A phenylalanine stands out from a helix of the target, phosphoenolpyruvate–glycerone phosphotransferase from Lactobacillales, on a surface where leucines and a valine mingle with small polar and acidic residues. Facing it is a helical minibinder of 64 residues. All structures described here are computed, and every effect on binding comes from a calculated assessment of the interface, with no experiment behind it.

Target sequence: MSNLLILVSHSPQITEGLKELLETMVPDDNNRFEVIAAGGTDDGEIGTSVNRILDPILANPDKEIFIFTDMGSAVLSAETALDFLDDDAKSHTHLVKGPLVEGAYVGAVQSTIDRTPEELLQAVKKQS

Starting binder: MTDMEEIKAALSKVDQDEIEAAAMAGEEALEAFVRRLLRGVPEGSPSARAIRTLYRVFRRHYLN

Here is the predicted structure of the unmutated complex.
């Protein structure tokens, strides 16, 4: 079962670049993680979109989902998306504290080795 | 249209920079902005829920 890693930043280019970096640097022969670049507005401009965060969550109800944000209103957009989830979806969706790049890298690596969601979150926390 | 589709449509119509600016300006400004968004929106509708969720999140972060 794969984890879903959702990347949120005001810059769509930052999240697309980070997605490419993770897919290149983290060997994933068993398809243990999938990365969604959710930065920017719906129109591809600088900003955030609650819907760009919410859509992949709703599309993946059977995955453990980890959201990584840079700062500021990106966190607010992610928190807003979480507030629309029912209790079951919310129990499998985690807003990860910490720096976006370092946190997502650790999250990807931890996804390739059998980690519980709690173990993954703890690993990210130790690196921040 | 499902409830979630209506929620997402309502969310796409809200300019996040505007609601953030309203929240930073104070409780009266945020309430006025939200009241404007709710004009003509049926009470209890998924659209109203979307708008009230935005109000709650932004109020919590800027106004405590």
């Amino acid at each position: 079962m794969s984890n879903l890693l959702i990347l949120v930043s005001h810059s769509p280019q930052i999240t697309e670049g980070l997605k490419e970096l993770l897919e290149t640097m983290v060997p994933d022969d068993n398809n243990r993680f999938e990365v969604i670049a959710a930065g920017g507005t719906d129109d591809g401009e600088i900003g955030t979109s609650v819907n760009r965060i919410l859509d992949p969550i709703l599309a993946n109800p059977d995955k453990e989902i980890f959201i990584f944000t840079d700062m500021g209103s990106a966190v607010l957009s992610a928190e807003t998306a979480l507030d629309f989830l029912d209790d079951d979806a919310k129990s499998h969706t985690h807003l990860v504290k910490g720096p976006l790049v370092e946190g997502a890298y650790v999250g990807a690596v931890q996804s390739t080795i059998d980690r519980t969601p709690e173990e993954l979150l703890q690993a990210v926390k130790k690196q921040s | 249209m499902t409830d979630m589709e209506e929620i997402k449509a309502a969310l796409s119509k809200v300019d996040q920079d505007e609601i953030e600016a309203a929240a930073m300006a104070g409780e009266e400004a945020l309430e006025a902005f939200v009241r404007r968004l709710l004009r003509g929106v049926p009470e209890g509708s998924p659209s109203a829920r979307a708008i009230r969720t935005l109000y709650r999140v932004f109020r919590r972060h800027y106004l405590n």

In the starting model, the binder's first helix lays Met4, Ile7, Lys8 and Leu11 against the target, and Gln16 of its second helix makes hydrogen bonds. The binder's fourth helix runs along target Leu76, Thr80, Asp83 and Phe84. Each variant is made from the best design so far and compared with it.

The mutation S12K leaves predicted affinity about the same. Binder Ser12, in the first helix, only grazes target Asp42 and Asn51, and the lysine does likewise. A positive charge near an aspartate does not guarantee a salt bridge, and none forms here. The starting design is retained.

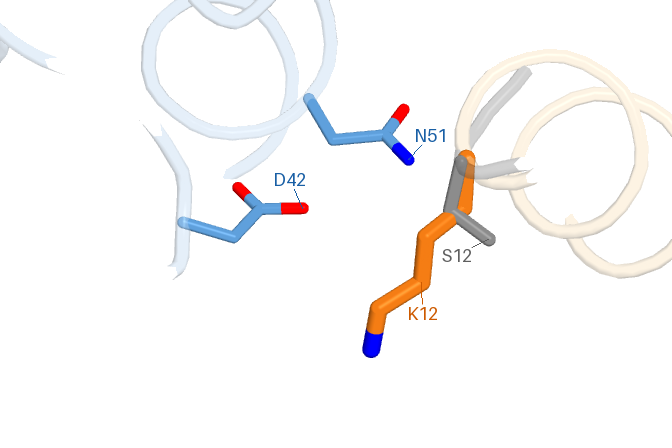
S12K beside target Asp42 and Asn51, with the old side chain in gray, the new one in orange and target residues in blue. Only one of the repeated predictions is pictured each time, with dashes for its possible hydrogen bonds; the text follows the consensus of the predictions, so the two can differ.

With M4F, the binder is predicted to bind worse. Its Met4 rests on target Leu58, whereas the phenylalanine variant cannot be placed reliably on the target. A flexible methionine may adapt to this spot better than a rigid ring, although there are no dependable new contacts to confirm that. Methionine stays.

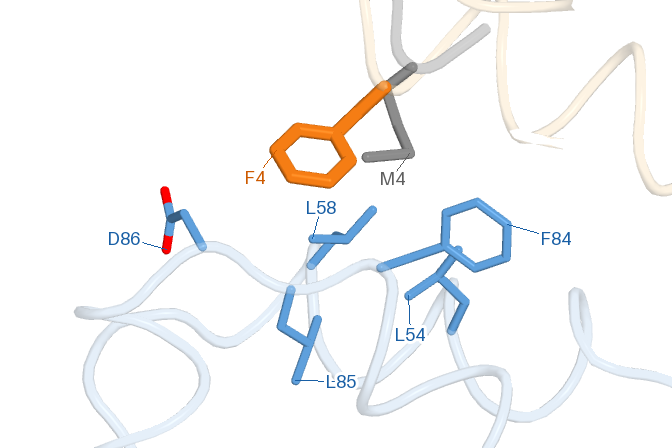
M4F with target Leu54, Leu58, Phe84, Leu85 and Asp86.

K8Y is computed to be unfavorable. Binder Lys8 lies against target Asn51 and Leu54, makes a backbone hydrogen bond to Asn51 and forms a salt bridge with Asp55. Tyrosine removes the charge, and the modelled binding arrangement becomes uncertain. The interface as it stands may have too little support elsewhere to absorb the change, and lysine is kept.

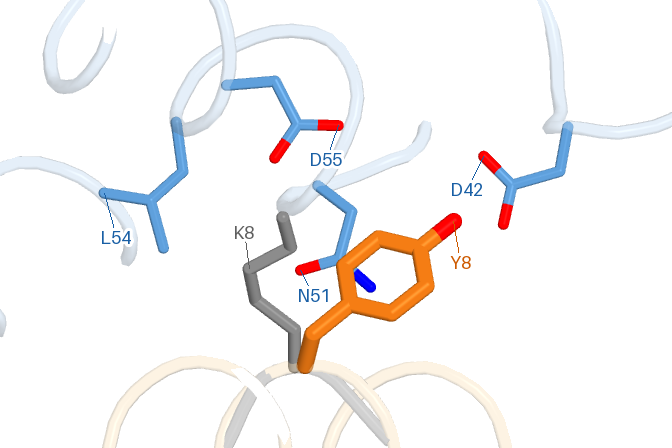
K8Y, laid onto the earlier design's pose, with target Asp42, Asn51, Leu54 and Asp55.

In the fourth helix, T53H is computed to be roughly neutral. Binder Thr53 touches target Phe84; histidine keeps that contact and also packs against and hydrogen-bonds to target Asp83. However, binder Arg56 loses its salt bridge to the same aspartate, and binder Gln16 loses its hydrogen bonds to target Thr48 and Ser77. Gains and losses plausibly cancel, and the mutation is set aside.

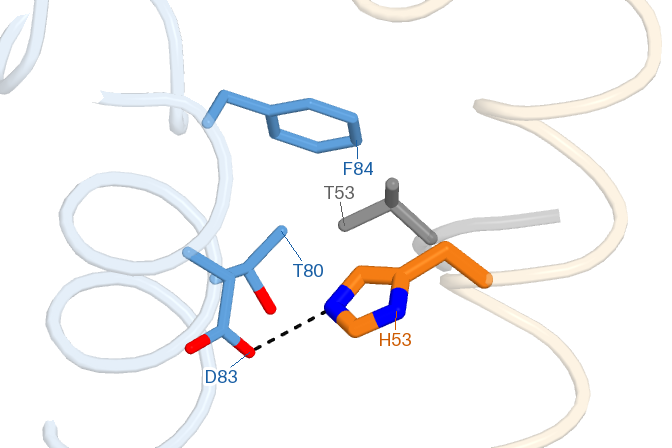
T53H alongside target Thr80, Asp83 and Phe84.

L11F is expected to enhance affinity. Binder Leu11 sits between target Val50 and Phe84, and phenylalanine preserves those contacts while reaching Thr80 as well. The larger, flat side chain probably fills this mostly nonpolar space more completely. Elsewhere, binder Ser12 gains hydrogen bonds to target Asp42 and Asn51, and binder Arg49 settles against Phe84. This variant becomes the best design so far.

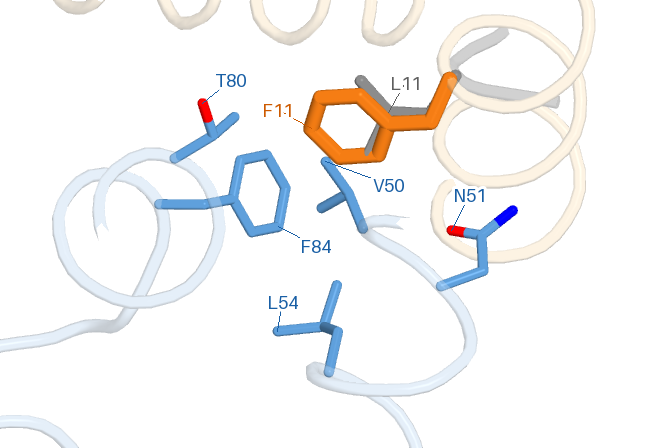
L11F among target Val50, Asn51, Leu54, Thr80 and Phe84.

Predicted affinity hardly moves with S12G. Glycine gives up the serine's newly formed hydrogen bonds and merely brushes target Asn51, while binder Gln16 loses its bond to target Ser77. These polar contacts seem to be worth little, perhaps because water satisfies the same groups about as well. Serine remains.

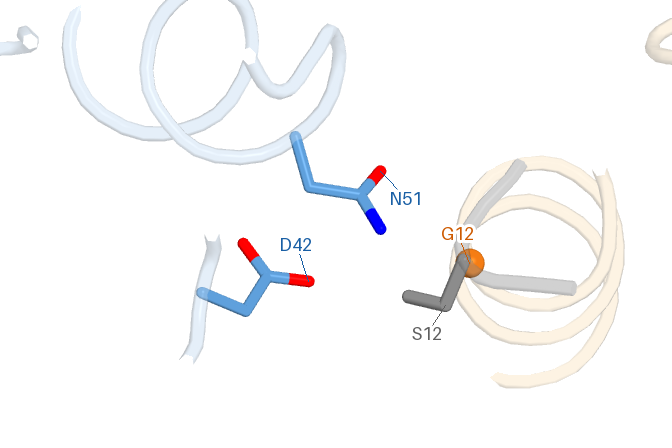
S12G next to target Asp42 and Asn51.

K8L is predicted to destabilize the complex severely. The binder's lysine contacts target Asn51 and pairs with Asp55, but with leucine no trustworthy bound structure emerges. A branched hydrocarbon can offer the aspartate neither a charge nor a hydrogen bond, which may account for the penalty. The mutation is dropped.

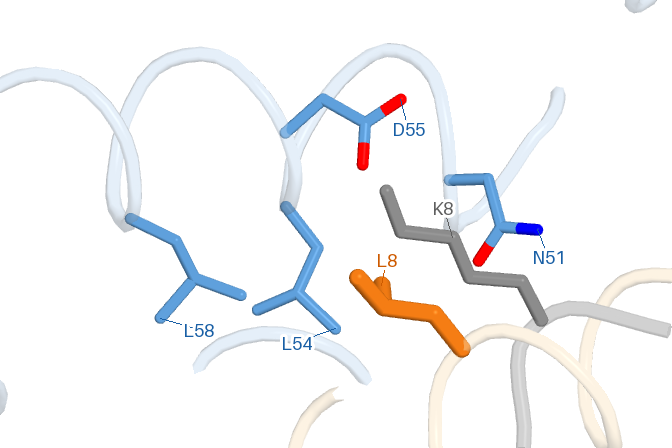
K8L with target Asn51, Leu54, Asp55 and Leu58.

Q16M, in the second helix, is predicted to stabilize the complex greatly. Binder Gln16 hydrogen-bonds to target Ser77; methionine instead packs against Ser77 and Val50, the valine that binder Phe11 also touches. Nearby, binder Asp17 gains hydrogen bonds to target His10 and Ser73, and binder Glu20 comes to rest on Ser73. A nonpolar side chain of similar length appears to extend the hydrophobic patch and help seat the second helix. Q16M is carried forward with L11F.

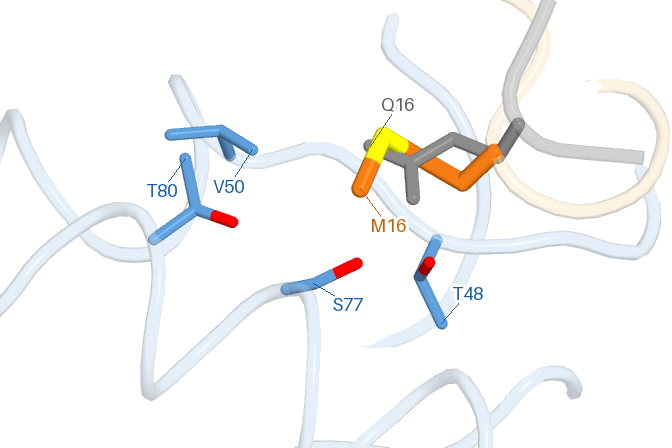
Q16M with target Thr48, Val50, Ser77 and Thr80.

For I7M, predicted affinity is far lower. Both isoleucine and methionine at this first-helix position touch target Phe84, and the only loss seen is the salt bridge from binder Arg56 to target Asp83. The contacts do not readily explain so large an effect; the stiff, branched shape of isoleucine may simply fit better. Isoleucine is retained.

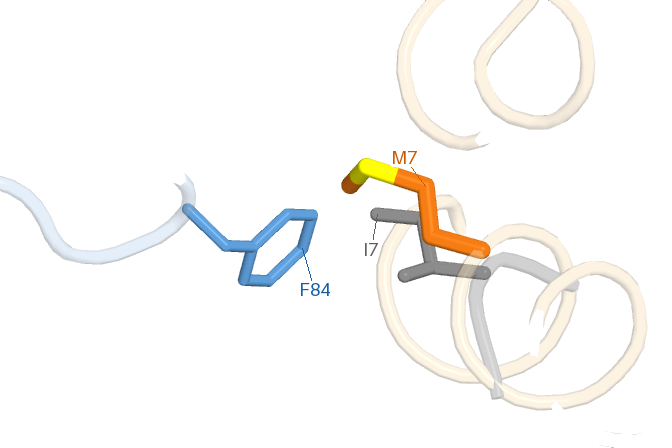
I7M against target Phe84.

The Y62M variant is predicted to bind about as well as the best design so far. Binder Tyr62, near the end of the fourth helix, leans on target Leu76, while methionine finds no lasting partner. The contact seems dispensable, possibly because other binder residues also cover that leucine. The mutation is not adopted.

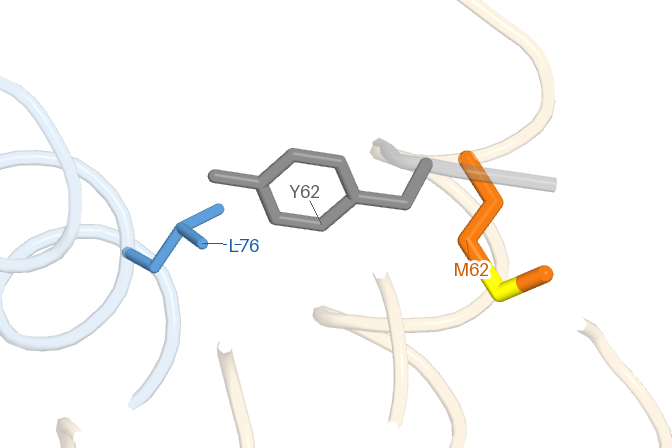
Y62M near target Leu76.

K8Y, now made in a binder carrying Phe11 and Met16, has no appreciable effect on predicted affinity. Tyrosine keeps the backbone hydrogen bond and packing with target Asn51, lies against target Leu54 and Asp55, and replaces the salt bridge to Asp55 with a hydrogen bond. The same mutation was computed to be unfavorable in the starting design, which suggests that a better anchored interface can accommodate the exchange. With nothing gained, lysine stays.

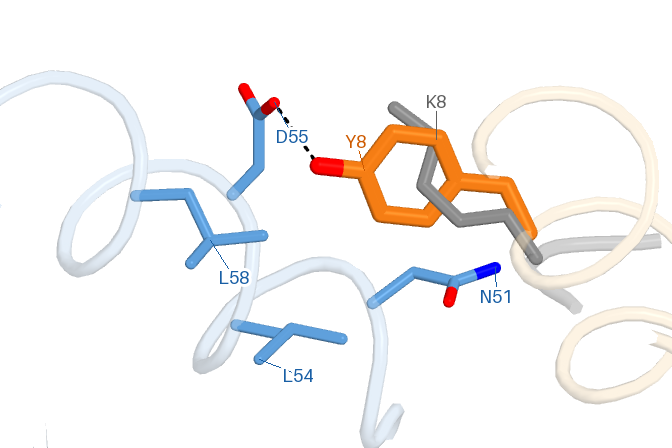
K8Y with target Asn51, Leu54, Asp55 and Leu58.

L54G, in the binder's fourth helix, is expected to leave affinity essentially unchanged. The leucine packs against target Thr80, which glycine scarcely reaches. Binder Asp17 also loses its hydrogen bonds to target His10 and Ser73, and binder Arg56 its salt bridge to target Asp83, so none of these interactions looks essential. Leucine is kept.

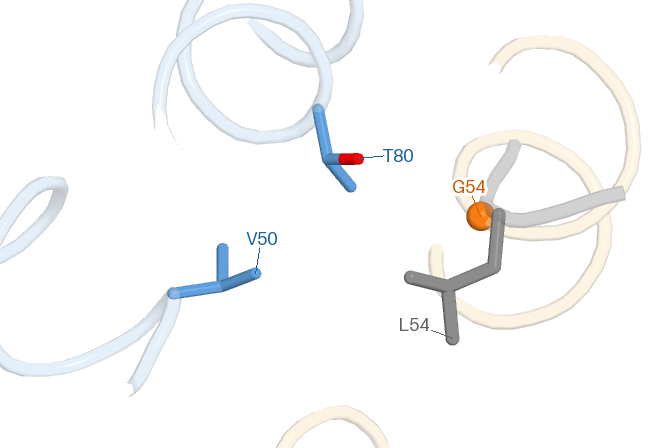
Binder mutation L54G beside target Val50 and Thr80.

At the same position, L54Y is expected to reduce affinity. Tyrosine maintains contact with target Thr80 and extends to Val50, but binder Met16 loses its hold on that valine and binder Asp17 again loses its hydrogen bonds. Since the glycine variant tolerates the loss of those bonds, displacement of the methionine by the bulky ring is the likelier cause. The variant is discarded.

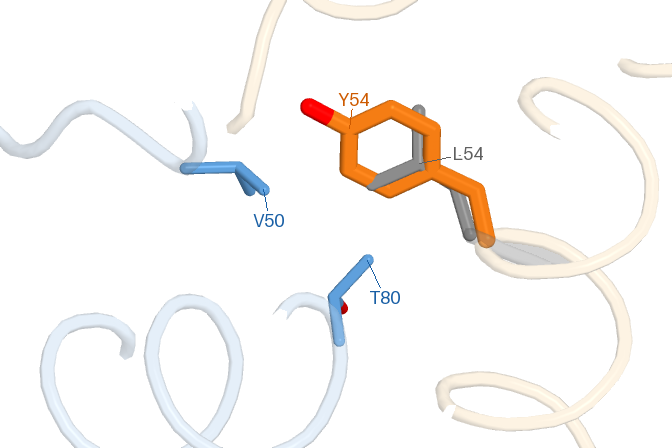
Binder mutation L54Y beside target Val50 and Thr80.

F11D is computed to be highly unfavorable. Binder Phe11 spans target Val50, Thr80 and Phe84, and with aspartate in its place the model cannot settle on a binding mode. The mutation presumably both empties the space and puts a charge where shedding water is costly. Phenylalanine remains.

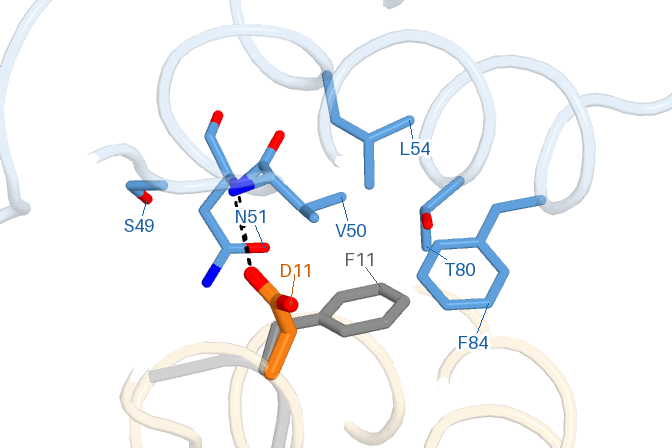
F11D among target Ser49, Val50, Asn51, Leu54, Thr80 and Phe84.

The A50L variant is predicted to bind far worse. Binder Ala50, in the fourth helix, touches target Phe84 in the starting design but has no persistent target contact in the best design so far. Leucine leaves the binder's placement in doubt. There may be no room for a larger side chain, either beside Phe84 or within the binder's own fold, and alanine is retained.

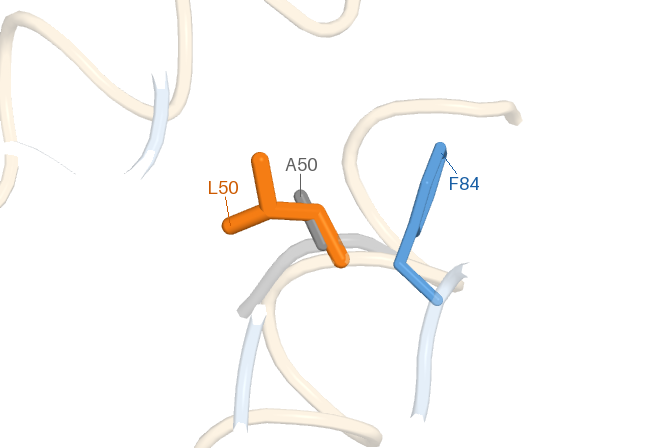
A50L near target Phe84.

Predicted affinity is lower with F58Y. Binder Phe58, also in the fourth helix, lies on target Leu76, and so does the tyrosine, leaving the difference unexplained by contacts. One possibility is that the added hydroxyl is partly buried without a hydrogen-bonding partner. The mutation is not carried forward.

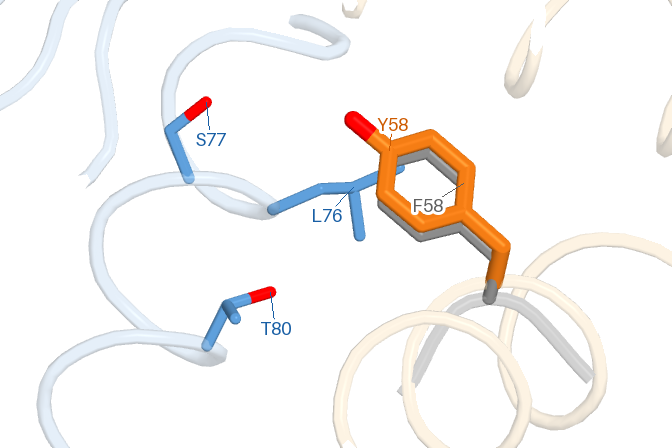
F58Y with target Leu76, Ser77 and Thr80.

S12A is predicted neither to stabilize nor to destabilize the complex appreciably. In the best design so far, binder Ser12 only skims target Asp42 and Asn51, as does alanine, and the loss of a hydrogen bond from binder Asp17 to target Ser73 carries no evident cost. Serine stays, at a position that has also tolerated lysine and glycine.

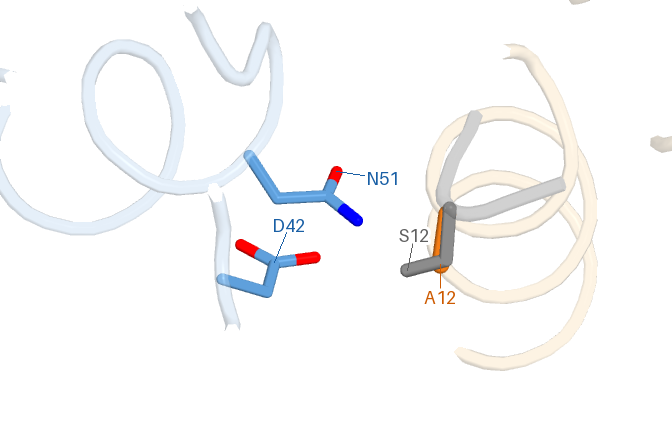
S12A next to target Asp42 and Asn51.

I7L is expected to reduce affinity sharply. Leucine touches target Phe84 as isoleucine does, but binder Phe11 loses its contact with that ring. Because the two side chains are isomers, shape is a likelier cause than size. Leucine and methionine both lack isoleucine's branch at the β-carbon, which may organize the packing around Phe84. Isoleucine is again kept.

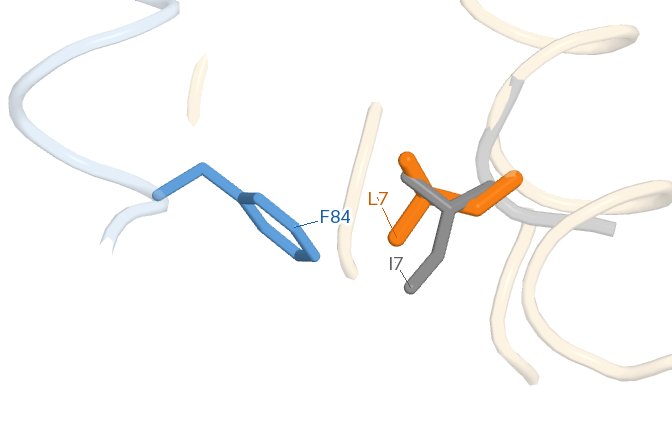
I7L against target Phe84.

With V57I, predicted affinity is higher. Binder Val57, in the fourth helix, contacts target Leu76, Glu79, Thr80 and Asp83, and isoleucine keeps all but Asp83. Binder Lys8 regains its packing against target Leu54, while binder Arg60 loses its salt bridge to Asp83. The contacts alone do not show where the benefit lies, but the extra carbon may give a snugger fit against the target helix. The mutation is adopted.

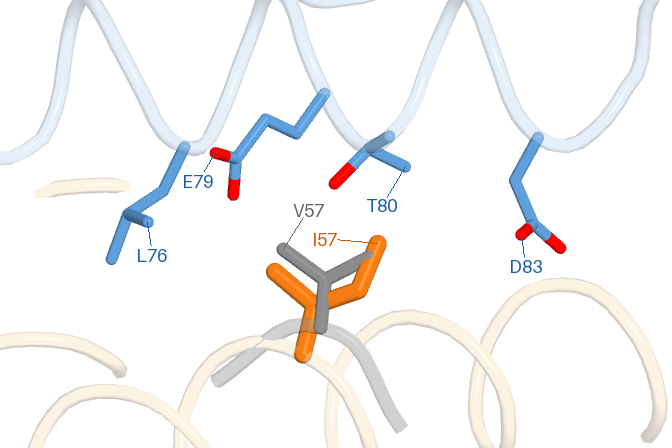
V57I with target Leu76, Glu79, Thr80 and Asp83.

The best design overall combines L11F, Q16M and V57I. It is predicted to bind far better than the starting design, and its interface is modelled with confidence.

Final binder: MTDMEEIKAAFSKVDMDEIEAAAMAGEEALEAFVRRLLRGVPEGSPSARAIRTLYRIFRRHYLN

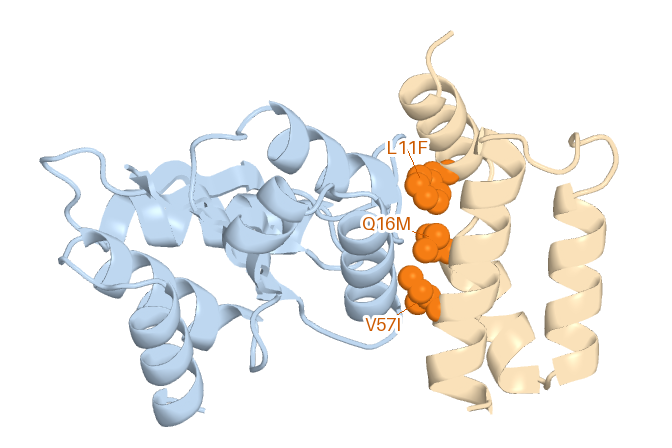
The whole final complex, with the target in pale blue, the binder in pale orange and side chains that differ from the start as orange spheres.

The predictions favor a binder that covers target Val50, Leu76, Thr80 and Phe84 with closely fitted nonpolar side chains. On the binder, that means phenylalanine at position 11 to span Val50, Thr80 and Phe84, methionine at 16 against Val50 and Ser77, and isoleucine at 7 beside Phe84. Along the stretch around target Leu76, isoleucine is preferred to valine at binder position 57, and phenylalanine to tyrosine at 58. Methionine suits position 4, over target Leu58. Position 8 favors a side chain able to make a polar contact with target Asp55: lysine, or tyrosine once Phe11 and Met16 are present.

Binder positions 12, 53 and 62 tolerate the substitutions tried, and several peripheral hydrogen bonds and salt bridges come and go with little computed consequence. The changes to avoid, on these predictions, are a negative charge at binder position 11, leucine at 8, even similar hydrophobic replacements at 7, and added bulk at 4, 50 or 54.